The starting design was a nanobody modelled against a putative PIN-family toxin from a Meiothermus toxin-antitoxin system.

Target sequence: MRVVLDTNIYISTLIAPASRVARVYWAWRSGQFTLLTSRAQLAELRRVSRYAKFKDIIRPAQAGAMINTLKARAELVPHGKAKPLSQDTDDDLILLIATEGKANYLVSLDEEHVLSLKKVGKTRIIRPEQLMKLLE

Starting nanobody: QVQLVESGGGLVQAGGSLRLSCGASGTDFEAYAMGWYRQASGKQRELVASIRNDGSTNYADSVKGRFTISRDNAKNTVYLQMNSLKPEDTAVYYCKAVGLVGGGWYDYWGQGTQVTVSS

In silico complex, binder last:
């Protein structure tokens, strides 16, 4: 099972590590699926983790540790520049990773711009709770 | 869509203690990081303490060892126990929540509660 996670799932794990959303990340850490990411997504994760609203909640060392774990244990998908595949160009990166990496699933929290697509190529777009149900 | 209500502020003598509470209403408290901030007259708002839903915490150096943040996820409440209070702790104390809603990141602030520490 090959899975792409929306960047906000990683951020949700950093701010609320015991949440239901964070269970997806911990399922990967326990070896339950193959996680796909890219160098561009990891750069986005680092940048978003440094937003002013997260300054006192996410320490740089915590985000760095997660990024180092992803670099060491996830599959890094090489890809070109993101092309428009949705109405929101910020979401195009995860869609590109999913198509180039031949993901079975793309997991997102974004109802309006990502989940509304339902699929991209052969990749199904699902919610965190739907992935957790598939892993049972 | 979180509403935050602080309580427990007041006037206290130096060396005394207060306990602040922040009740969260709306939804999904488990998904939020919570914090206490303070703003003294004429100064910028600053972090006092933050806490995530797994109980992990962060404190400003000026309050370490005197203040304790805690949360009760069943009651949707975060607390700040303030011991050994000093006049320098006089400020409006604000509760903050940070979370993801509908694909966007939001921060929410309470109205604030005044803490005054007399010498």
């Amino acid at each position: 099972m090959r899975v792409v996670l929306d960047t906000n799932i990683y951020i949700s794990t950093l701010i609320a590590p015991a949440s239901r959303v964070a269970r997806v990340y911990w399922a990967w850490r326990s070896g339950q699926f193959t996680l796909l990411t890219s160098r561009a997504q990891l750069a986005e994760l680092r940048r978003v983790s440094r937003y002013a609203k997260f300054k006192d909640i996410i320490r740089p060392a915590q985000a760095g540790a997660m990024i180092n774990t992803l670099k060491a244990r996830a599959e890094l998908v090489p890809h070109g520049k993101a092309k428009p595949l949705s109405q929101d160009t910020d979401d195009d990166l995860i869609l590109l990773i999913a198509t180039e990496g031949k993901a079975n699933y793309l997991v997102s929290l974004d109802e309006e711009h990502v989940l509304s697509l339902k699929k991209v190529g052969k990749t199904r777009i699902i919610r965190p709770e739907q992935l957790m149900k598939l892993l049972e | 869509q979180v509403q935050l209500v602080e309580s427990g502020g007041g006037l206290v003598q130096a060396g005394g203690s207060l306990r602040l509470s922040c009740g969260a209403s709306g939804t999904d408290f488990e998904a939020y990081a919570m914090g206490w901030y303070r703003q003294a007259s004429g100064k910028q708002r600053e972090l006092v303490a933050s806490i995530r839903n797994d109980g992990s915490t962060n404190y400003a150096d000026s309050v370490k060892g005197r203040f304790t943040i805690s949360r009760d996820n069943a009651k949707n409440t975060v607390y700040l126990q303030m011991n050994s209070l000093k006049p320098e702790d006089t400020a409006v104390y604000y509760c903050k929540a940070v979370g993801l809603v509908g694909g966007g990141w939001y921060d929410y602030w309470g109205q604030g509660t005044q803490v005054t520490v007399s010498s």

The nanobody's CDR3 placed Trp105 against target Asn8, Ile11, Ser12, Ile15 and Phe54, a largely hydrophobic patch. CDR2 followed the target from Leu14 to Ala18, CDR1 reached target Arg20, and framework Tyr37 and Leu47 met target Asp56. Numbering is sequential along each chain, without an antibody scheme. All structures and binding effects here were predicted by computation, not measured.

## Variant 1: D28N

D28N left the ranking essentially unchanged. In CDR1, Asp28 had only grazed target Arg20, and the neutral asparagine found no lasting partner. The starting design remained the current lead.

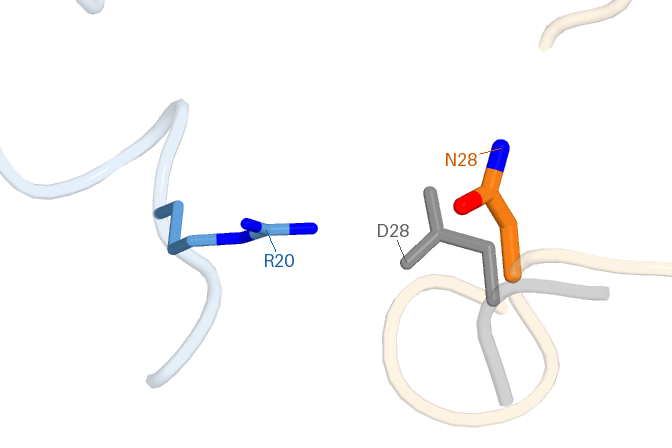
D28N beside target Arg20, with the old side chain gray, the new one orange and target residues blue. The close-ups each come from a single predicted structure, whose polar contacts are dashed; some don't hold up in repeat predictions, and the text doesn't count them.

## Variant 2: A31Q+V98L

A31Q+V98L ranked better and became the current lead. In CDR1, Ala31 had brushed target Ile15 and Ala16, whereas Gln31 brushed Ala16 and Ser19 through Val21. In CDR3, Leu98 kept valine's contact with target Phe54 but not Ile57, and binder Lys96 lost a hydrogen bond. These contacts did not explain the gain.

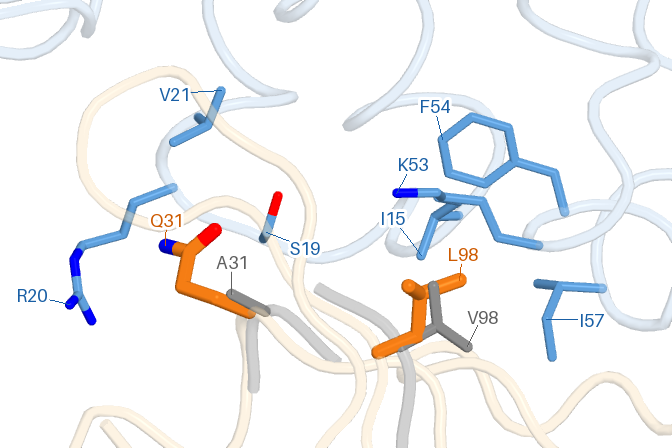
A31Q+V98L with target residues including Ile15, Arg20, Phe54 and Ile57.

## Variant 3: G103A

G103A was expected neither to help nor to hurt, and was not kept. This CDR3 position retained its backbone hydrogen bond to target Asn8, while the added methyl group met target Asp110 without evident benefit.

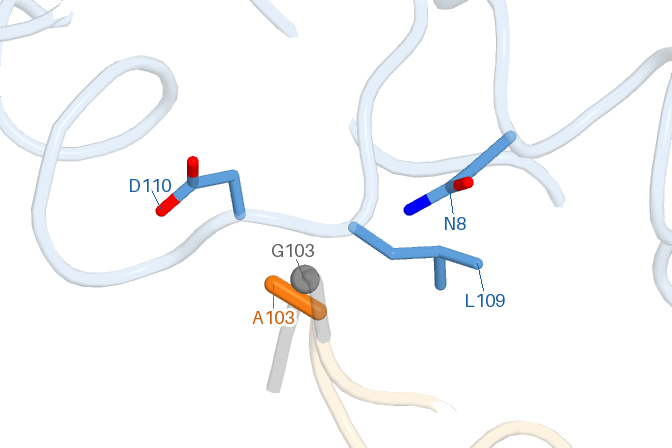
G103A near target Asn8, Leu109 and Asp110.

## Variant 4: D28Y+A33P

The CDR1 pair D28Y+A33P ranked far worse. In the current lead, Asp28 formed a salt bridge with target Arg20; tyrosine instead lay against target Val21 and hydrogen-bonded to Glu129. Pro33 added target Ile15 to alanine's Ile57 contact, but binder Tyr37 and Leu47 lost their hold on target Asp56. Either a bulky ring or a rigid proline may have shifted the nanobody.

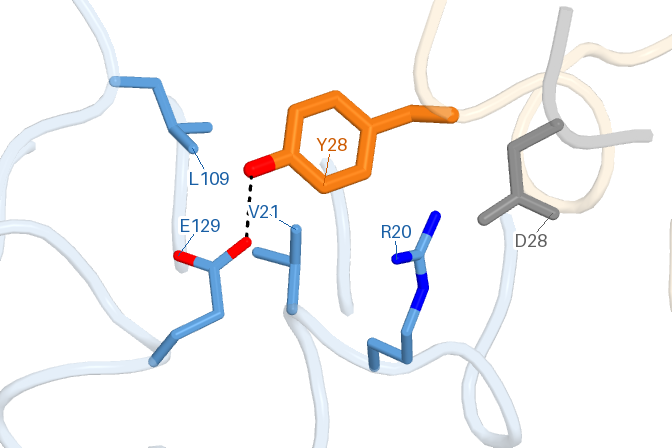
D28Y with target Arg20, Val21, Leu109 and Glu129.

## Variant 5: Q31N+N53D

With Q31N+N53D the ranking held level, and the current lead stood. The shorter Asn31 remained peripheral and no longer reached target Val21. In CDR2, Asp53, shaped much like asparagine, preserved the contacts with target Ala16 and Ala18 and added a hydrogen bond to the Ser19 backbone.

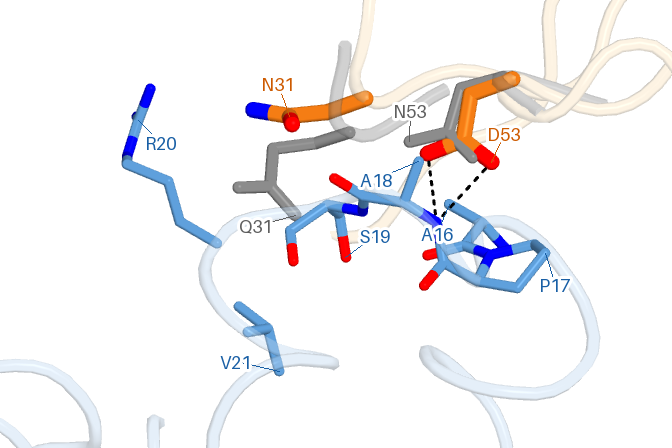
Q31N+N53D alongside target Ala16 through Val21.

## Variant 6: L98K

L98K was expected to hurt greatly. Like leucine, lysine lay against target Phe54, and it also reached Ile57 and hydrogen-bonded to the Lys53 backbone. However, binder Trp105 lost its backbone hydrogen bond to that target lysine, and binder Arg52 approached the like-charged target Arg59. Placing a charge among hydrophobic side chains plausibly cost more than the new contacts returned.

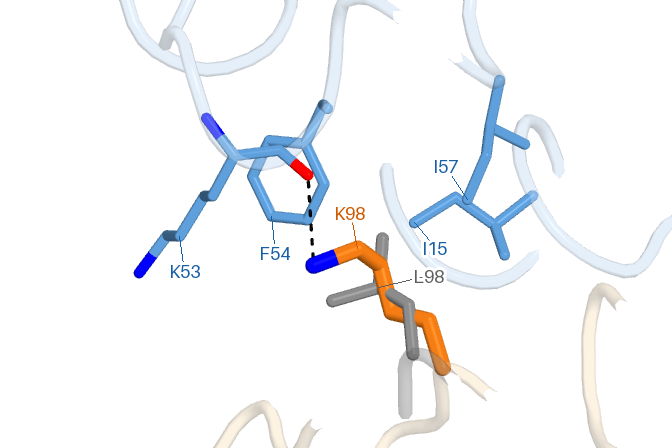
L98K among target Ile15, Lys53, Phe54 and Ile57.

## Variant 7: N53I+L100I

N53I+L100I ranked far worse than the current lead. Asn53 had hydrogen-bonded to the target Ala18 backbone, which an isoleucine side chain cannot do, and CDR3 Leu100 had rested on target Asn8 and Leu109. The variant could not be placed reliably, so its contacts and each mutation's share of the loss remained unknown.

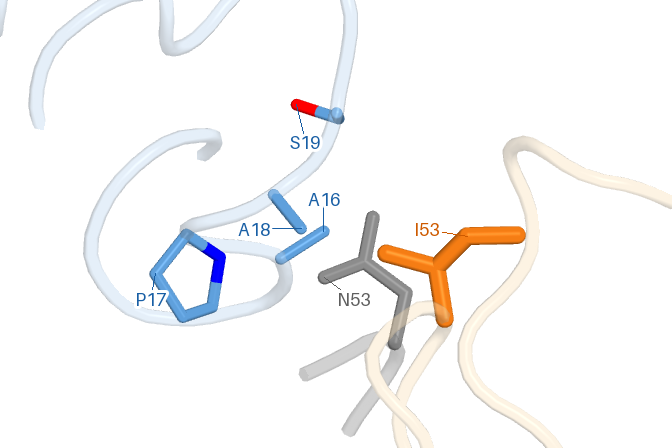
N53I with target Ala16 through Ser19.

## Variant 8: E30S+N53T

Together, E30S+N53T were expected to hurt. In CDR1, Glu30's salt bridge with target Arg20 gave way to a faint serine contact with target Ser19. Thr53 preserved asparagine's contacts with target Ala16 and Ala18. The lost bridge was a tempting explanation, but this pair could not separate it from threonine's branched shape.

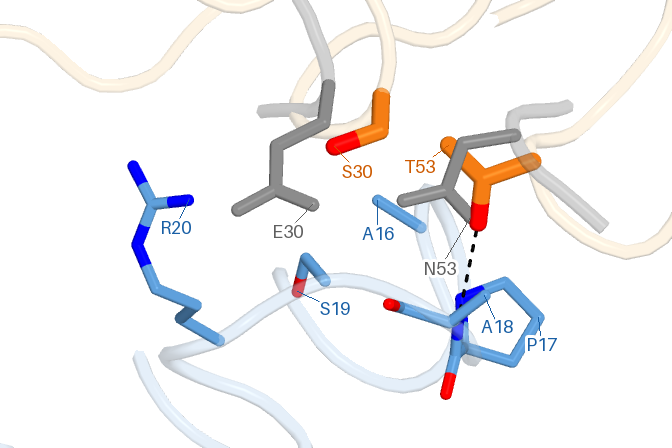
E30S+N53T beside target Ala16 through Arg20.

## Variant 9: A33D+S50D

A33D+S50D ranked much worse and yielded no trustworthy binding geometry. Ala33 had sat against target Ile57, and CDR2 Ser50 had hydrogen-bonded to the target Asp56 backbone. New negative charges probably suited neither the hydrophobic neighbour nor the acidic one.

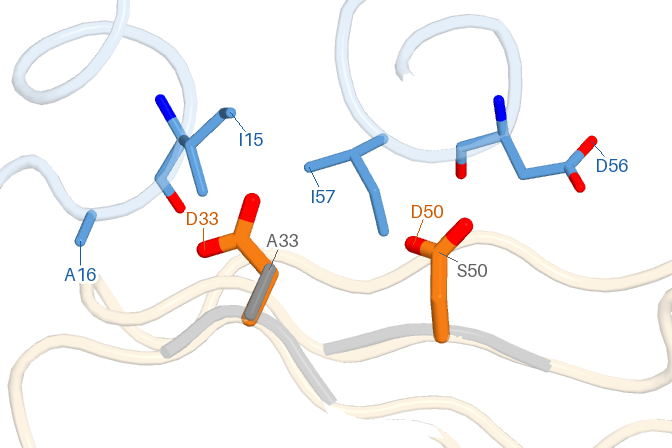
A33D+S50D laid onto the earlier design's pose, near target Ile15, Ala16, Asp56 and Ile57.

## Variant 10: E30Q

E30Q made no appreciable difference and was set aside. Glutamine gave up the salt bridge with target Arg20 and merely skimmed target Ala16, Ala18 and Ser19. That bridge therefore looked dispensable, weakening it as an explanation for variant 8.

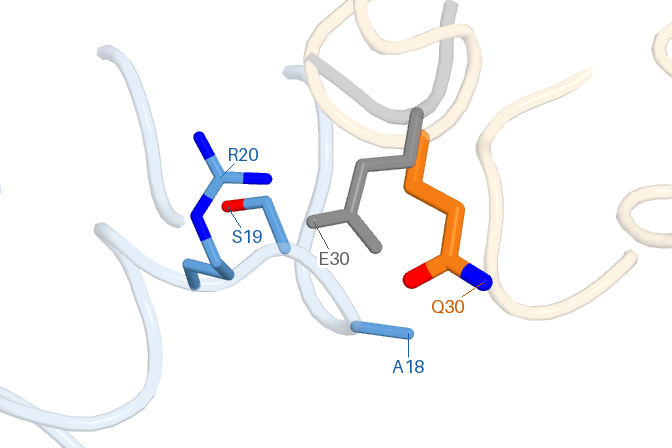
E30Q near target Ala18, Ser19 and Arg20.

## Variant 11: D54F

The CDR2 mutation D54F ranked worse. Aspartate had rested on target Pro17, whereas phenylalanine moved to Ala18, and binder Trp105 lost its backbone hydrogen bond to target Lys53. A large aromatic ring may have fitted this loop poorly.

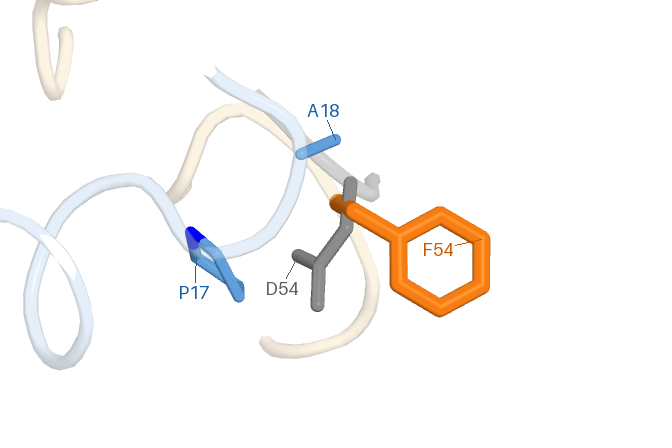
D54F beside target Pro17 and Ala18.

## Variant 12: E30M

E30M was expected to help and joined the current lead. Methionine exchanged the bridge to target Arg20 for packing against target Ala18, whose methyl group plausibly suited a flexible nonpolar partner. Binder Thr57 and Asn58 gained hydrogen bonds to target Arg59 and Ile57 respectively, although binder Trp105 lost its bond to target Lys53.

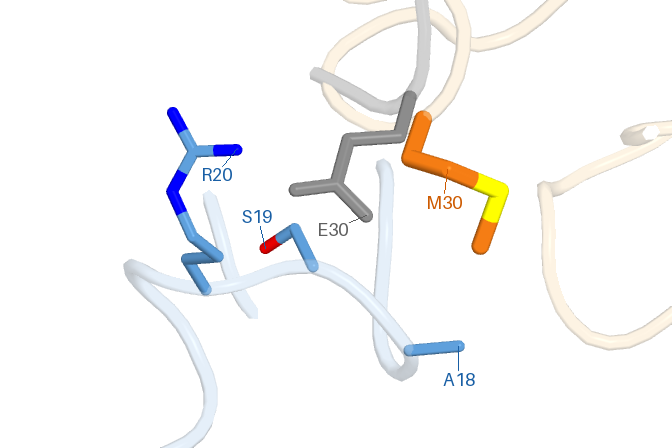
E30M with target Ala18, Ser19 and Arg20.

## Variant 13: R52K+L98A

R52K+L98A ranked worse. In CDR2, Lys52 kept arginine's hydrogen bond to the target Leu14 backbone and added bonds to Ile57 and Gln62, but lost contact with Ile15. Ala98 gave up leucine's packing against target Lys53 and Phe54, and binder Thr57 and Asn58 lost hydrogen bonds. Thinner hydrophobic coverage, from either mutation, was a possible cause.

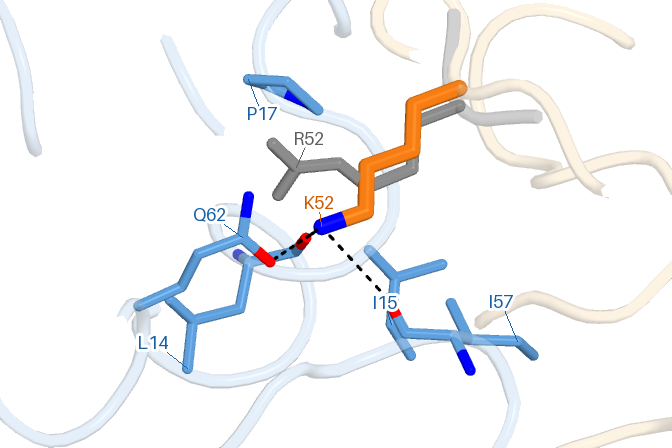
R52K among target Leu14, Ile15, Pro17, Ile57 and Gln62.

## Variant 14: N58R+W105F

N58R+W105F ranked better, and both mutations were carried forward. In CDR2, Arg58 replaced asparagine's hydrogen bonds to target Asp56, Ile57 and Arg59 with one to the Lys55 backbone, and stayed against Arg59 despite their like charges. Phe105 lost tryptophan's hydrogen bond to target Asn8 but covered the same hydrophobic patch and restored the backbone bond to target Lys53. Binder Leu98 now reached target Ile15, and binder Leu100 reached target Ser12. The smaller ring may have let CDR3 settle closer, though neither mutation was tested alone.

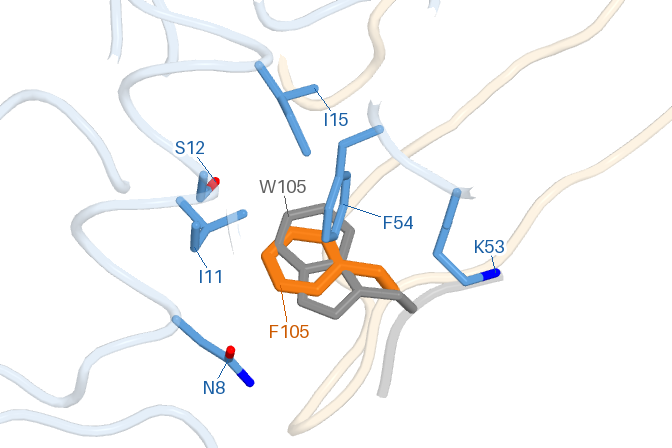
W105F with target Asn8, Ile11, Ser12, Ile15, Lys53 and Phe54.

## Variant 15: D28Q+F105S

D28Q+F105S was expected to hurt. Gln28 lost aspartate's salt bridge with target Arg20. Ser105 hydrogen-bonded to target Lys53 and still met Phe54, but abandoned the ring's contacts with Asn8, Ile11, Ser12 and Ile15. Binder Leu98 also lost packing. Both the uncovered patch and the missing bridge could have contributed.

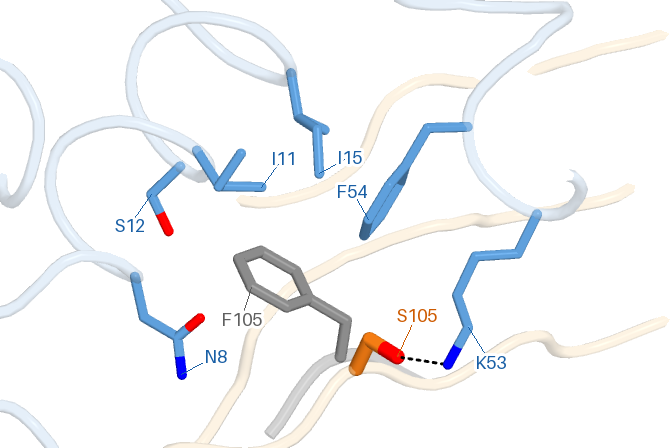
F105S with target Asn8, Ile11, Ser12, Ile15, Lys53 and Phe54.

## Variant 16: D54E

D54E ranked about level with the current lead and was not adopted. Glutamate preserved aspartate's charge and its contact with target Pro17.

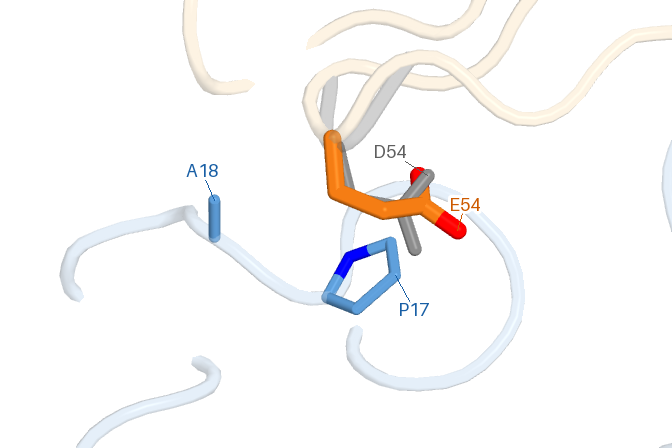
D54E next to target Pro17 and Ala18.

## The resulting design

The best design carried E30M+A31Q+N58R+V98L+W105F. It ranked far better than the start, with a confidently predicted interface.

Final nanobody: QVQLVESGGGLVQAGGSLRLSCGASGTDFMQYAMGWYRQASGKQRELVASIRNDGSTRYADSVKGRFTISRDNAKNTVYLQMNSLKPEDTAVYYCKALGLVGGGFYDYWGQGTQVTVSS

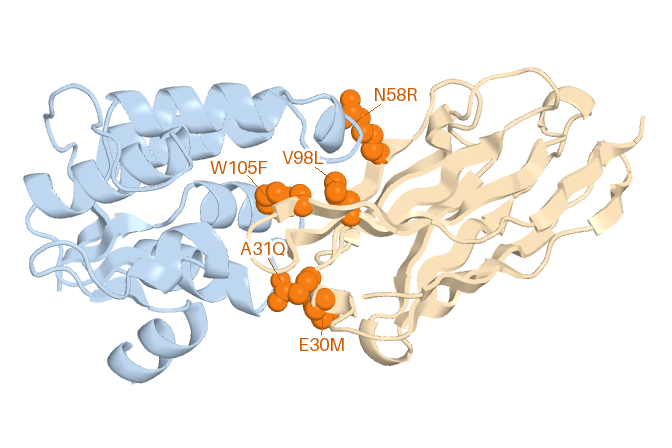
The final complex, with the target pale blue, the binder pale orange and side chains that differ from the start as orange spheres.

The predictions favored a hydrophobic CDR3 over the target patch around Ile11, Ile15 and Phe54, with an aromatic ring at binder position 105 and leucines at 98 and 100. Along target Leu14 to Arg20, they favored binder Met30, Arg52, asparagine or aspartate at 53, and an acidic residue at 54, with Asp28 supplying the salt bridge. Binder Ala33, Tyr37, Leu47, Ser50 and Arg58 held the target stretch from Lys55 to Arg59.

The clearest things to avoid were lysine at binder position 98 and phenylalanine at 54. On evidence from paired mutations only, the predictions also disfavored small residues at 98 or 105, acids at 33 and 50, tyrosine at 28 with proline at 33, and isoleucine or threonine at 53.